# Fitting a helical minibinder to a DUF982 domain

A methionine, long, flexible and nonpolar, projected from a helix into the site studied here. It belonged to the target, a DUF982 domain-containing protein from Rhizobiaceae, and its partner was an 84-residue minibinder. All structures and binding effects below were computed, and no binder was made or tested.

Target sequence: MSARPFSPVWVTLPGRPPRRVDSAFEALECLMGGWPITTHSTYRRAVQACRDAIDGFVPATKAREAFLAAARTIGATTSTKPAKHHDIAAAARASKGAFDGIVQL

Starting binder: PSKEYKEVIRLGEEFIEKAKSLSNEERIKELERIIEELSKKANDEETKIAISDLKIGLRFIKRRGFEIGVNFLKLSIEEMRAKQ

Structure prediction before any mutation:
């Protein structure tokens, strides 16, 4: 069973540090691990596209596109470049300060 | 849907319930056993796809923990039952 790699994307959910996603399996992990809103059709399409890519029925780029559409629907920030070091530190401080004792991601 | 497809649903649901009282090590071994048994009998594409979903659930249990794996397995089984 292949993870089905694709060109990395950095996804930032509100109040959380950026996360690198570089495969259909990792995209599916994000969708299954506390995704903010699961009732939009883009969520269902992303889940299905990631599963289909893992199974080899669609290209990994279809999973990537569907995942990004689901991320846009919930207002997540996406980038094709890694977050800069100071941006990561600021996001981590904000999450820690607002979340004293609860882990996000 | 084939007899083998229905068996994936049955063993998947049985696993989810049984696994509540298992350690994570035991969950992994049990799901591996179930996948192996089902794979030996699978003779149609829909059953093979259903088994692949169990393998994805297993990978979640190994890498992220039981809760994420069960969330995925429950979603997958709901979809399998809807296709019956």
């Amino acid at each position: 069973m292949s993870a089905r790699p694709f060109s990395p994307v950095w996804v930032t959910l509100p109040g959380r540090p950026p996360r690198r996603v570089d495969s259909a399996f990792e995209a599916l992990e994000c969708l299954m691990g506390g995704w903010p809103i699961t009732t939009h059709s883009t969520y269902r399409r992303a889940v299905q596209a990631c599963r289909d890519a893992i199974d080899g029925f669609v290209p990994a780029t279809k999973a990537r596109e569907a995942f990004l559409a689901a991320a846009r629907t919930i207002g997540a920030t996406t980038s094709t470049k890694p977050a800069k070091h100071h941006d990561i530190a600021a996001a981590a401080r904000a999450s820690k300060g607002a979340f004293d004792g609860i882990v996000q991601l | 849907p084939s007899k083998e497809y229905k068996e994936v649903i049955r063993l998947g649901e049985e696993f989810i319930e049984k696994a509540k009282s298992l350690s994570n090590e035991e969950r992994i071994k049990e799901l591996e056993r179930i996948i192996e048994e089902l794979s030996k009998k699978a003779n149609d594409e829909e059953t093979k796809i259903a088994i692949s979903d169990l393998k994805i659930g297993l990978r979640f249990i190994k890498r992220r923990g039981f809760e994420i794996g069960v969330n995925f397995l429950k979603l997958s089984i709901e979809e399998m039952r809807a296709k019956q």

The methionine, M32, formed a hydrophobic patch with F25, L28 and V47, bordered by the charged E29, R44, R51 and D55. The binder faced it with helix 3 (I49 to R64 at the interface) and helix 4 (I68 to E79). Each mutant was compared with the parent sequence, meaning the best design up to that point.

## The hydrophobic contacts of helices 3 and 4

The I49V mutation in helix 3 was predicted to be beneficial. Isoleucine had rested against F57 in a target loop, whereas valine, one carbon shorter, only grazed it. The contacts did not explain the gain, but V49 entered the parent sequence.

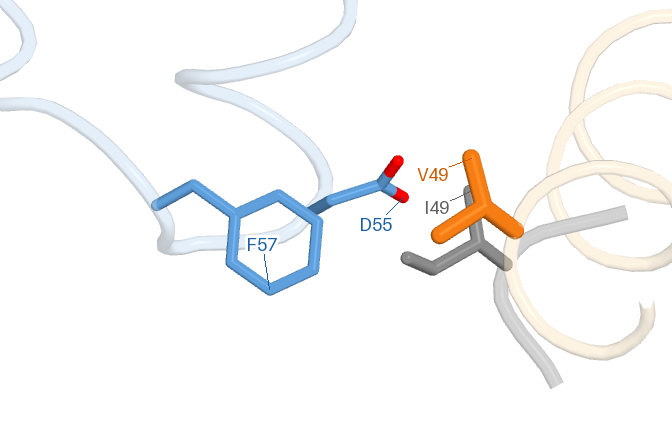
I49V near target D55 and F57, with the old side chain in gray, the new one in orange and target residues in blue. The close-ups each come from a single predicted structure, whose polar contacts are dashed; some don't hold up in repeat predictions, and the text doesn't count them.

Mutant F60E ranked far worse. The binder's F60 had lain against target F25, L28 and E29, and with glutamate the model found no reliable binding arrangement. A carboxylate there would probably lose water among nonpolar groups while being repelled by E29.

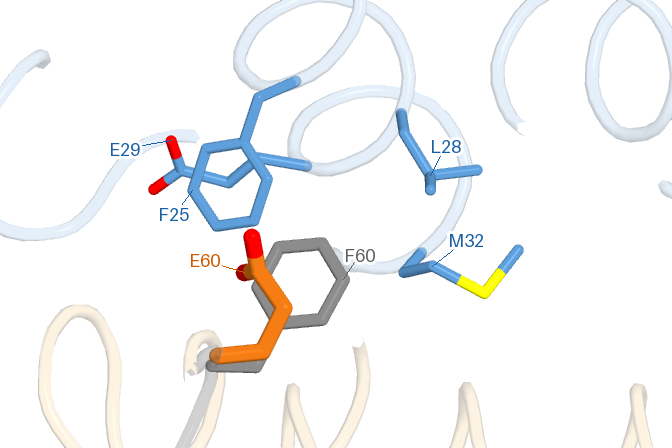
F60E, laid onto the parent's pose, with target F25, L28, E29 and M32.

I68A+E79R was far less likely to bind, by the model. In helix 4, I68 had touched target G33 and E79 had formed a salt bridge with target R51; the mutant could not be placed with confidence. Lost packing, a positive charge facing R51, or both could have been responsible.

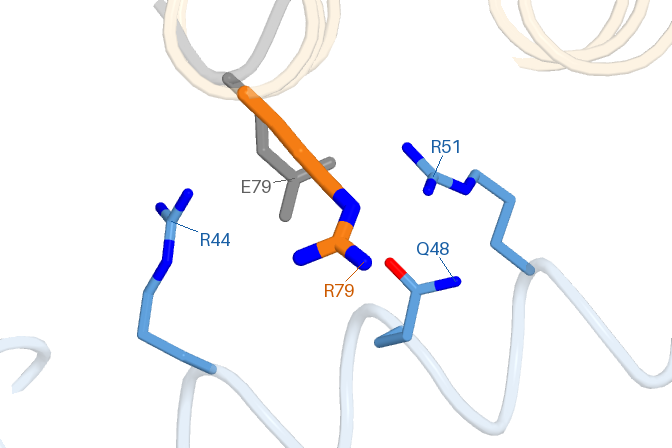
E79R with target R44, Q48 and R51.

L75A was computed to be strongly unfavorable. This helix 4 leucine had reached both M32 and V47 of the target, and without it the pose became uncertain. Alanine's methyl group was presumably too short to fill the space between them.

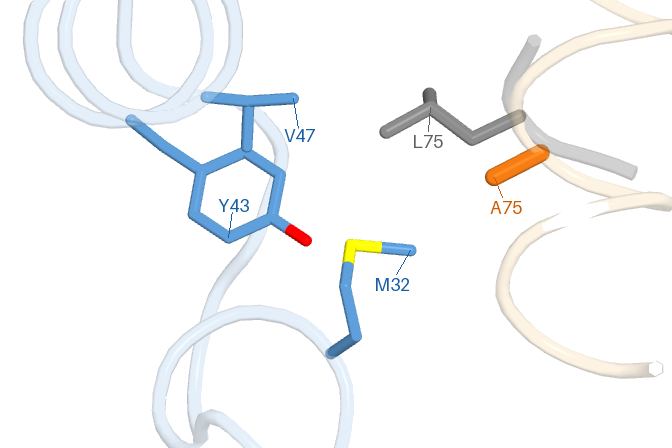
L75A with target M32, Y43 and V47.

The double mutant N71R+F72K was far inferior by the score and gave no dependable complex. Binder N71 had hydrogen-bonded to the backbone of target M32, while F72 had nestled against L28, M32 and R51. Two positive charges beside a nonpolar patch and an arginine were plausibly costly, although their effects could not be separated.

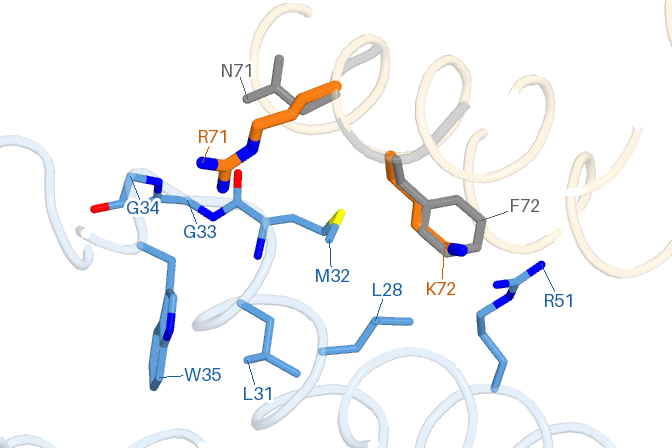
N71R+F72K, laid onto the parent's pose, with target L28, M32 and R51 among the surrounding residues.

R59F+F60A also ranked far worse, with no well-defined pose. In helix 3, R59 had contacted target M1 and F25 and hydrogen-bonded to the M1 backbone. The mutant gave up that donor together with the bulk of F60, and a ring one position earlier evidently did not compensate. None of these five mutants replaced the parent sequence.

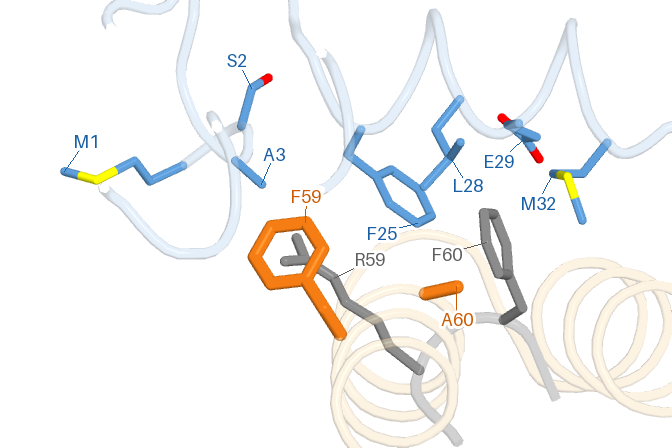
R59F+F60A with target M1, F25, L28, E29, M32 and their neighbors.

## Around target E29 and M32

With I68Y, the design became superior by the score. Isoleucine had touched only target G33, but tyrosine extended across E29, M32 and G33. Elsewhere, binder R63 gained a salt bridge with E29, F60 met M32 and D53 settled against R51, while L75 lost touch with M32. The longer reach toward E29 may have helped, and Y68 was carried forward.

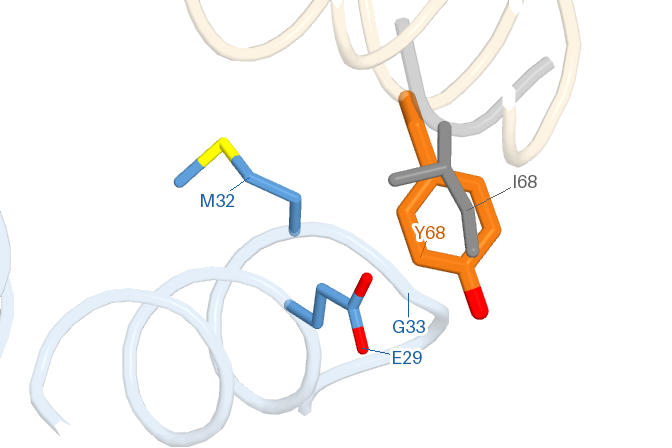
I68Y with target E29, M32 and G33.

F72Y was predicted to be deleterious and was not kept. Tyrosine preserved the contacts with target L28 and M32 but lost the one with R51, even as binder L75 regained M32. The added hydroxyl may have been hard to accommodate in a space suited to a purely nonpolar ring.

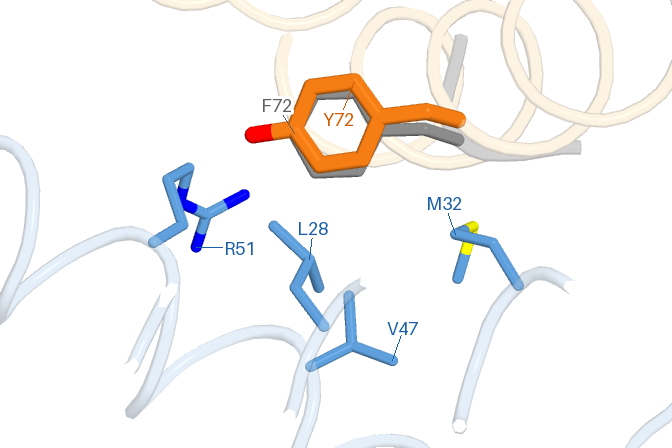
F72Y with target L28, M32, V47 and R51.

Mutant R64H was much less likely to bind, by the model, and was discarded. Binder R64 had formed a salt bridge with target E29, despite lying near the like charge of R19. Histidine, shorter and mostly uncharged, gave no trustworthy pose, suggesting that the ion pair outweighed that repulsion.

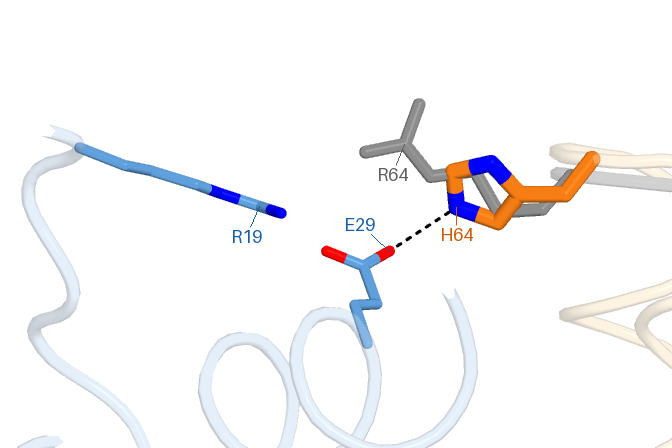
R64H with target R19 and E29.

E46P+F60L was computed to be strongly favorable and became the parent sequence. Position 46 of helix 3 made no lasting target contact as either residue. Leucine at 60 kept target F25 and E29 but gave up L28 and M32, so added contact was not the explanation. Leucine may have fitted more easily, or proline may have stiffened the binder, but neither mutation was tried alone.

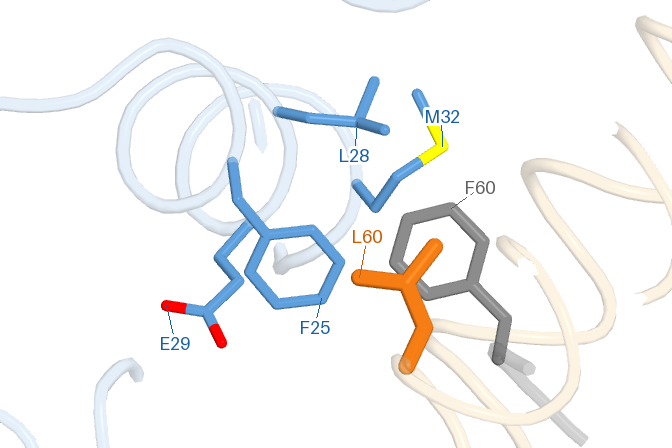
F60L with target F25, L28, E29 and M32.

## The borders of the patch

E79Y was predicted to be neutral, so E79 stayed. The salt bridge with target R51 gave way to packing against Q48. That ion pair therefore seemed replaceable, and its loss alone was unlikely to explain the earlier I68A+E79R result.

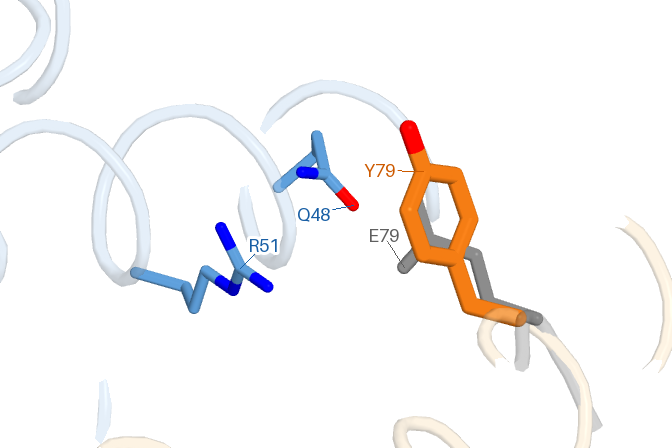
E79Y with target Q48 and R51.

K55F+Y68I ranked worse and was set aside. Phenylalanine in helix 3 leaned on target M1, which lysine had only brushed, while isoleucine at 68 held M32 and G33 but lost E29. Binder E79 gained a salt bridge with R44, but D53 lost its packing against R51, and F72 against V47. Reversing I68Y was a plausible cause, though K55F may have contributed.

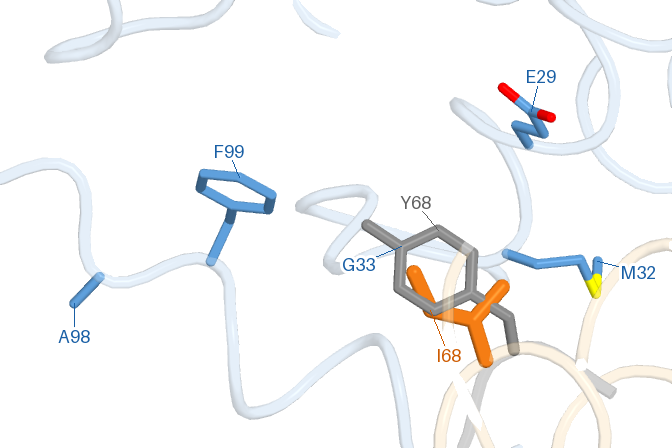
Y68I with target E29, M32, G33, A98 and F99.

The score was essentially unchanged by N71H, and N71 remained. Histidine preserved the hydrogen bond to the backbone of target M32 and also packed against that residue. Either side chain could apparently serve as the donor, and the extra contact brought no predicted benefit.

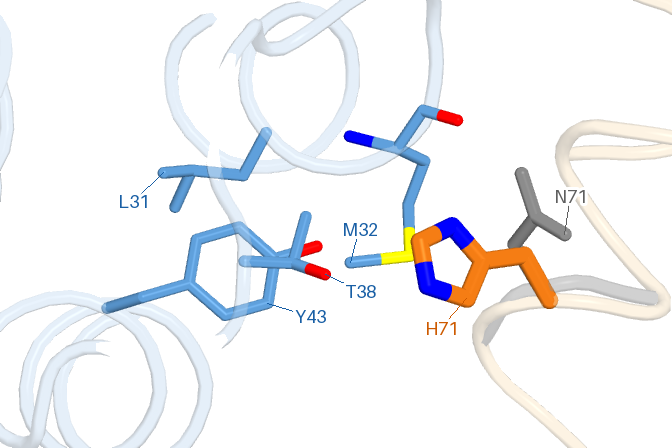
N71H with target L31, M32, T38 and Y43.

V49T+D53R ranked level with the parent sequence and was not adopted. Threonine, similar in shape to valine, contacted target F57 as valine did in this parent. Arginine at 53 still lay against target R51, but exchanged a salt bridge for a like-charge pairing. It also removed an acid from beside target D55, and binder L75 met M32 again, so gains and losses may have cancelled.

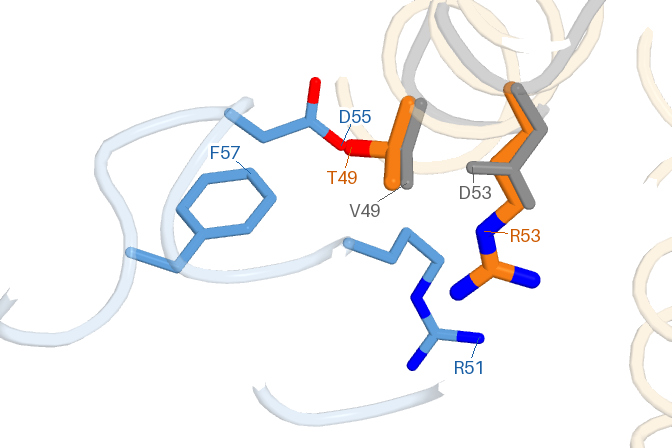
V49T+D53R with target R51, D55 and F57.

I56M+R59I was likewise predicted to be neutral, leaving the parent in place. Methionine at 56 kept target M1 and I54 and added R51, while isoleucine at 59 kept F25 but lost M1 and its backbone hydrogen bond. Binder L75 gained M32, whereas D53, R63 and F72 lost packing against R51, F25 and V47, respectively. R59 thus appeared dispensable in this pairing, which pointed to F60A as a likely burden in R59F+F60A.

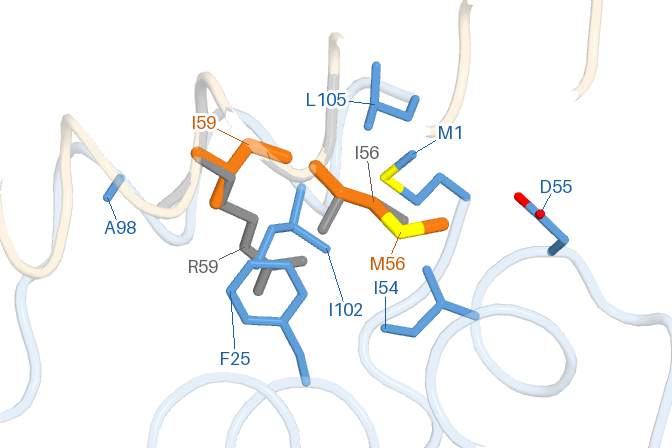
I56M+R59I, with the old binder laid onto the new pose, near target M1, F25, I54 and D55.

R64W was inferior by the score and was dropped. Tryptophan still lay against target E29 and hydrogen-bonded to it, but could not form a salt bridge. Binder R63 also slipped off F25, while E79 picked up Q48. Together with R64H, this suggested that a neutral donor was a poor substitute for a positive charge here.

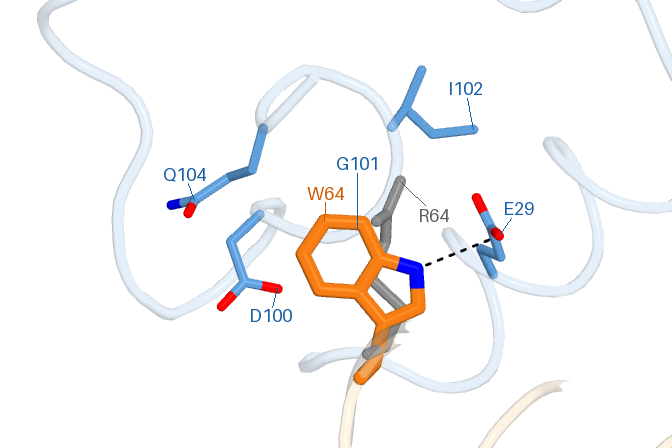
R64W with target E29, D100, G101, I102 and Q104.

Y68N was computed to make little difference, and Y68 was retained. Asparagine lost target G33 but kept M32 and hydrogen-bonded to the E29 backbone, while binder L75 regained M32. An aromatic ring was apparently not required: tyrosine and asparagine both engaged E29, which isoleucine had not.

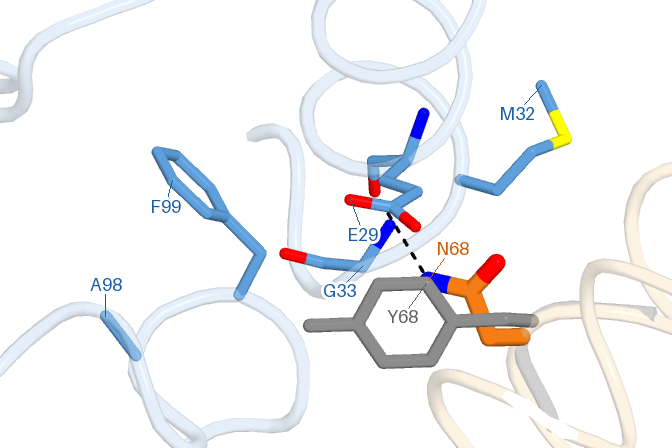
Y68N with target E29, M32, G33, A98 and F99.

## The complete interface

The best design overall carried E46P+I49V+F60L+I68Y. It ranked far better than the starting binder, and its interface was predicted with confidence.

Final binder: PSKEYKEVIRLGEEFIEKAKSLSNEERIKELERIIEELSKKANDEPTKVAISDLKIGLRLIKRRGFEYGVNFLKLSIEEMRAKQ

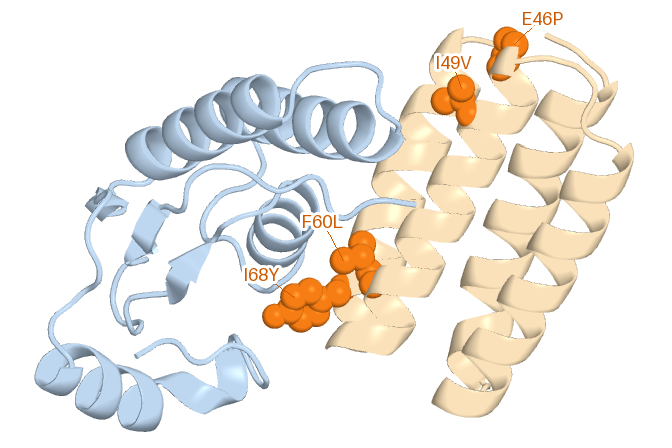
The final complex, with the target in pale blue, the binder in pale orange and side chains that differ from the start as orange spheres.

The predictions favored nonpolar side chains over the target's hydrophobic patch: phenylalanine at binder position 72 against L28, M32, V47 and R51, leucine at 75 against V47, and a substantial hydrophobic residue at 60 against F25. Leucine held position 60 in the best design, though only in company with P46. Target E29 was best served by arginine at 64 and by a residue at 68 that reached both E29 and M32, either tyrosine or asparagine.

The borders were more permissive in the model. Position 49 preferred valine to isoleucine beside F57, position 71 accepted asparagine or histidine as a donor to the M32 backbone, and position 79 accepted glutamate or tyrosine. Positions 53, 56 and 59 tolerated the paired mutations that left the hydrophobic core of the interface in place. The predictions argued against an acid at 60, a hydroxyl on the ring at 72, truncation at 75 and loss of the positive charge at 64. Alanine at 60 or 68, lysine at 72 and arginine at 71 or 79 were also suspect, although each appeared only in a double mutant.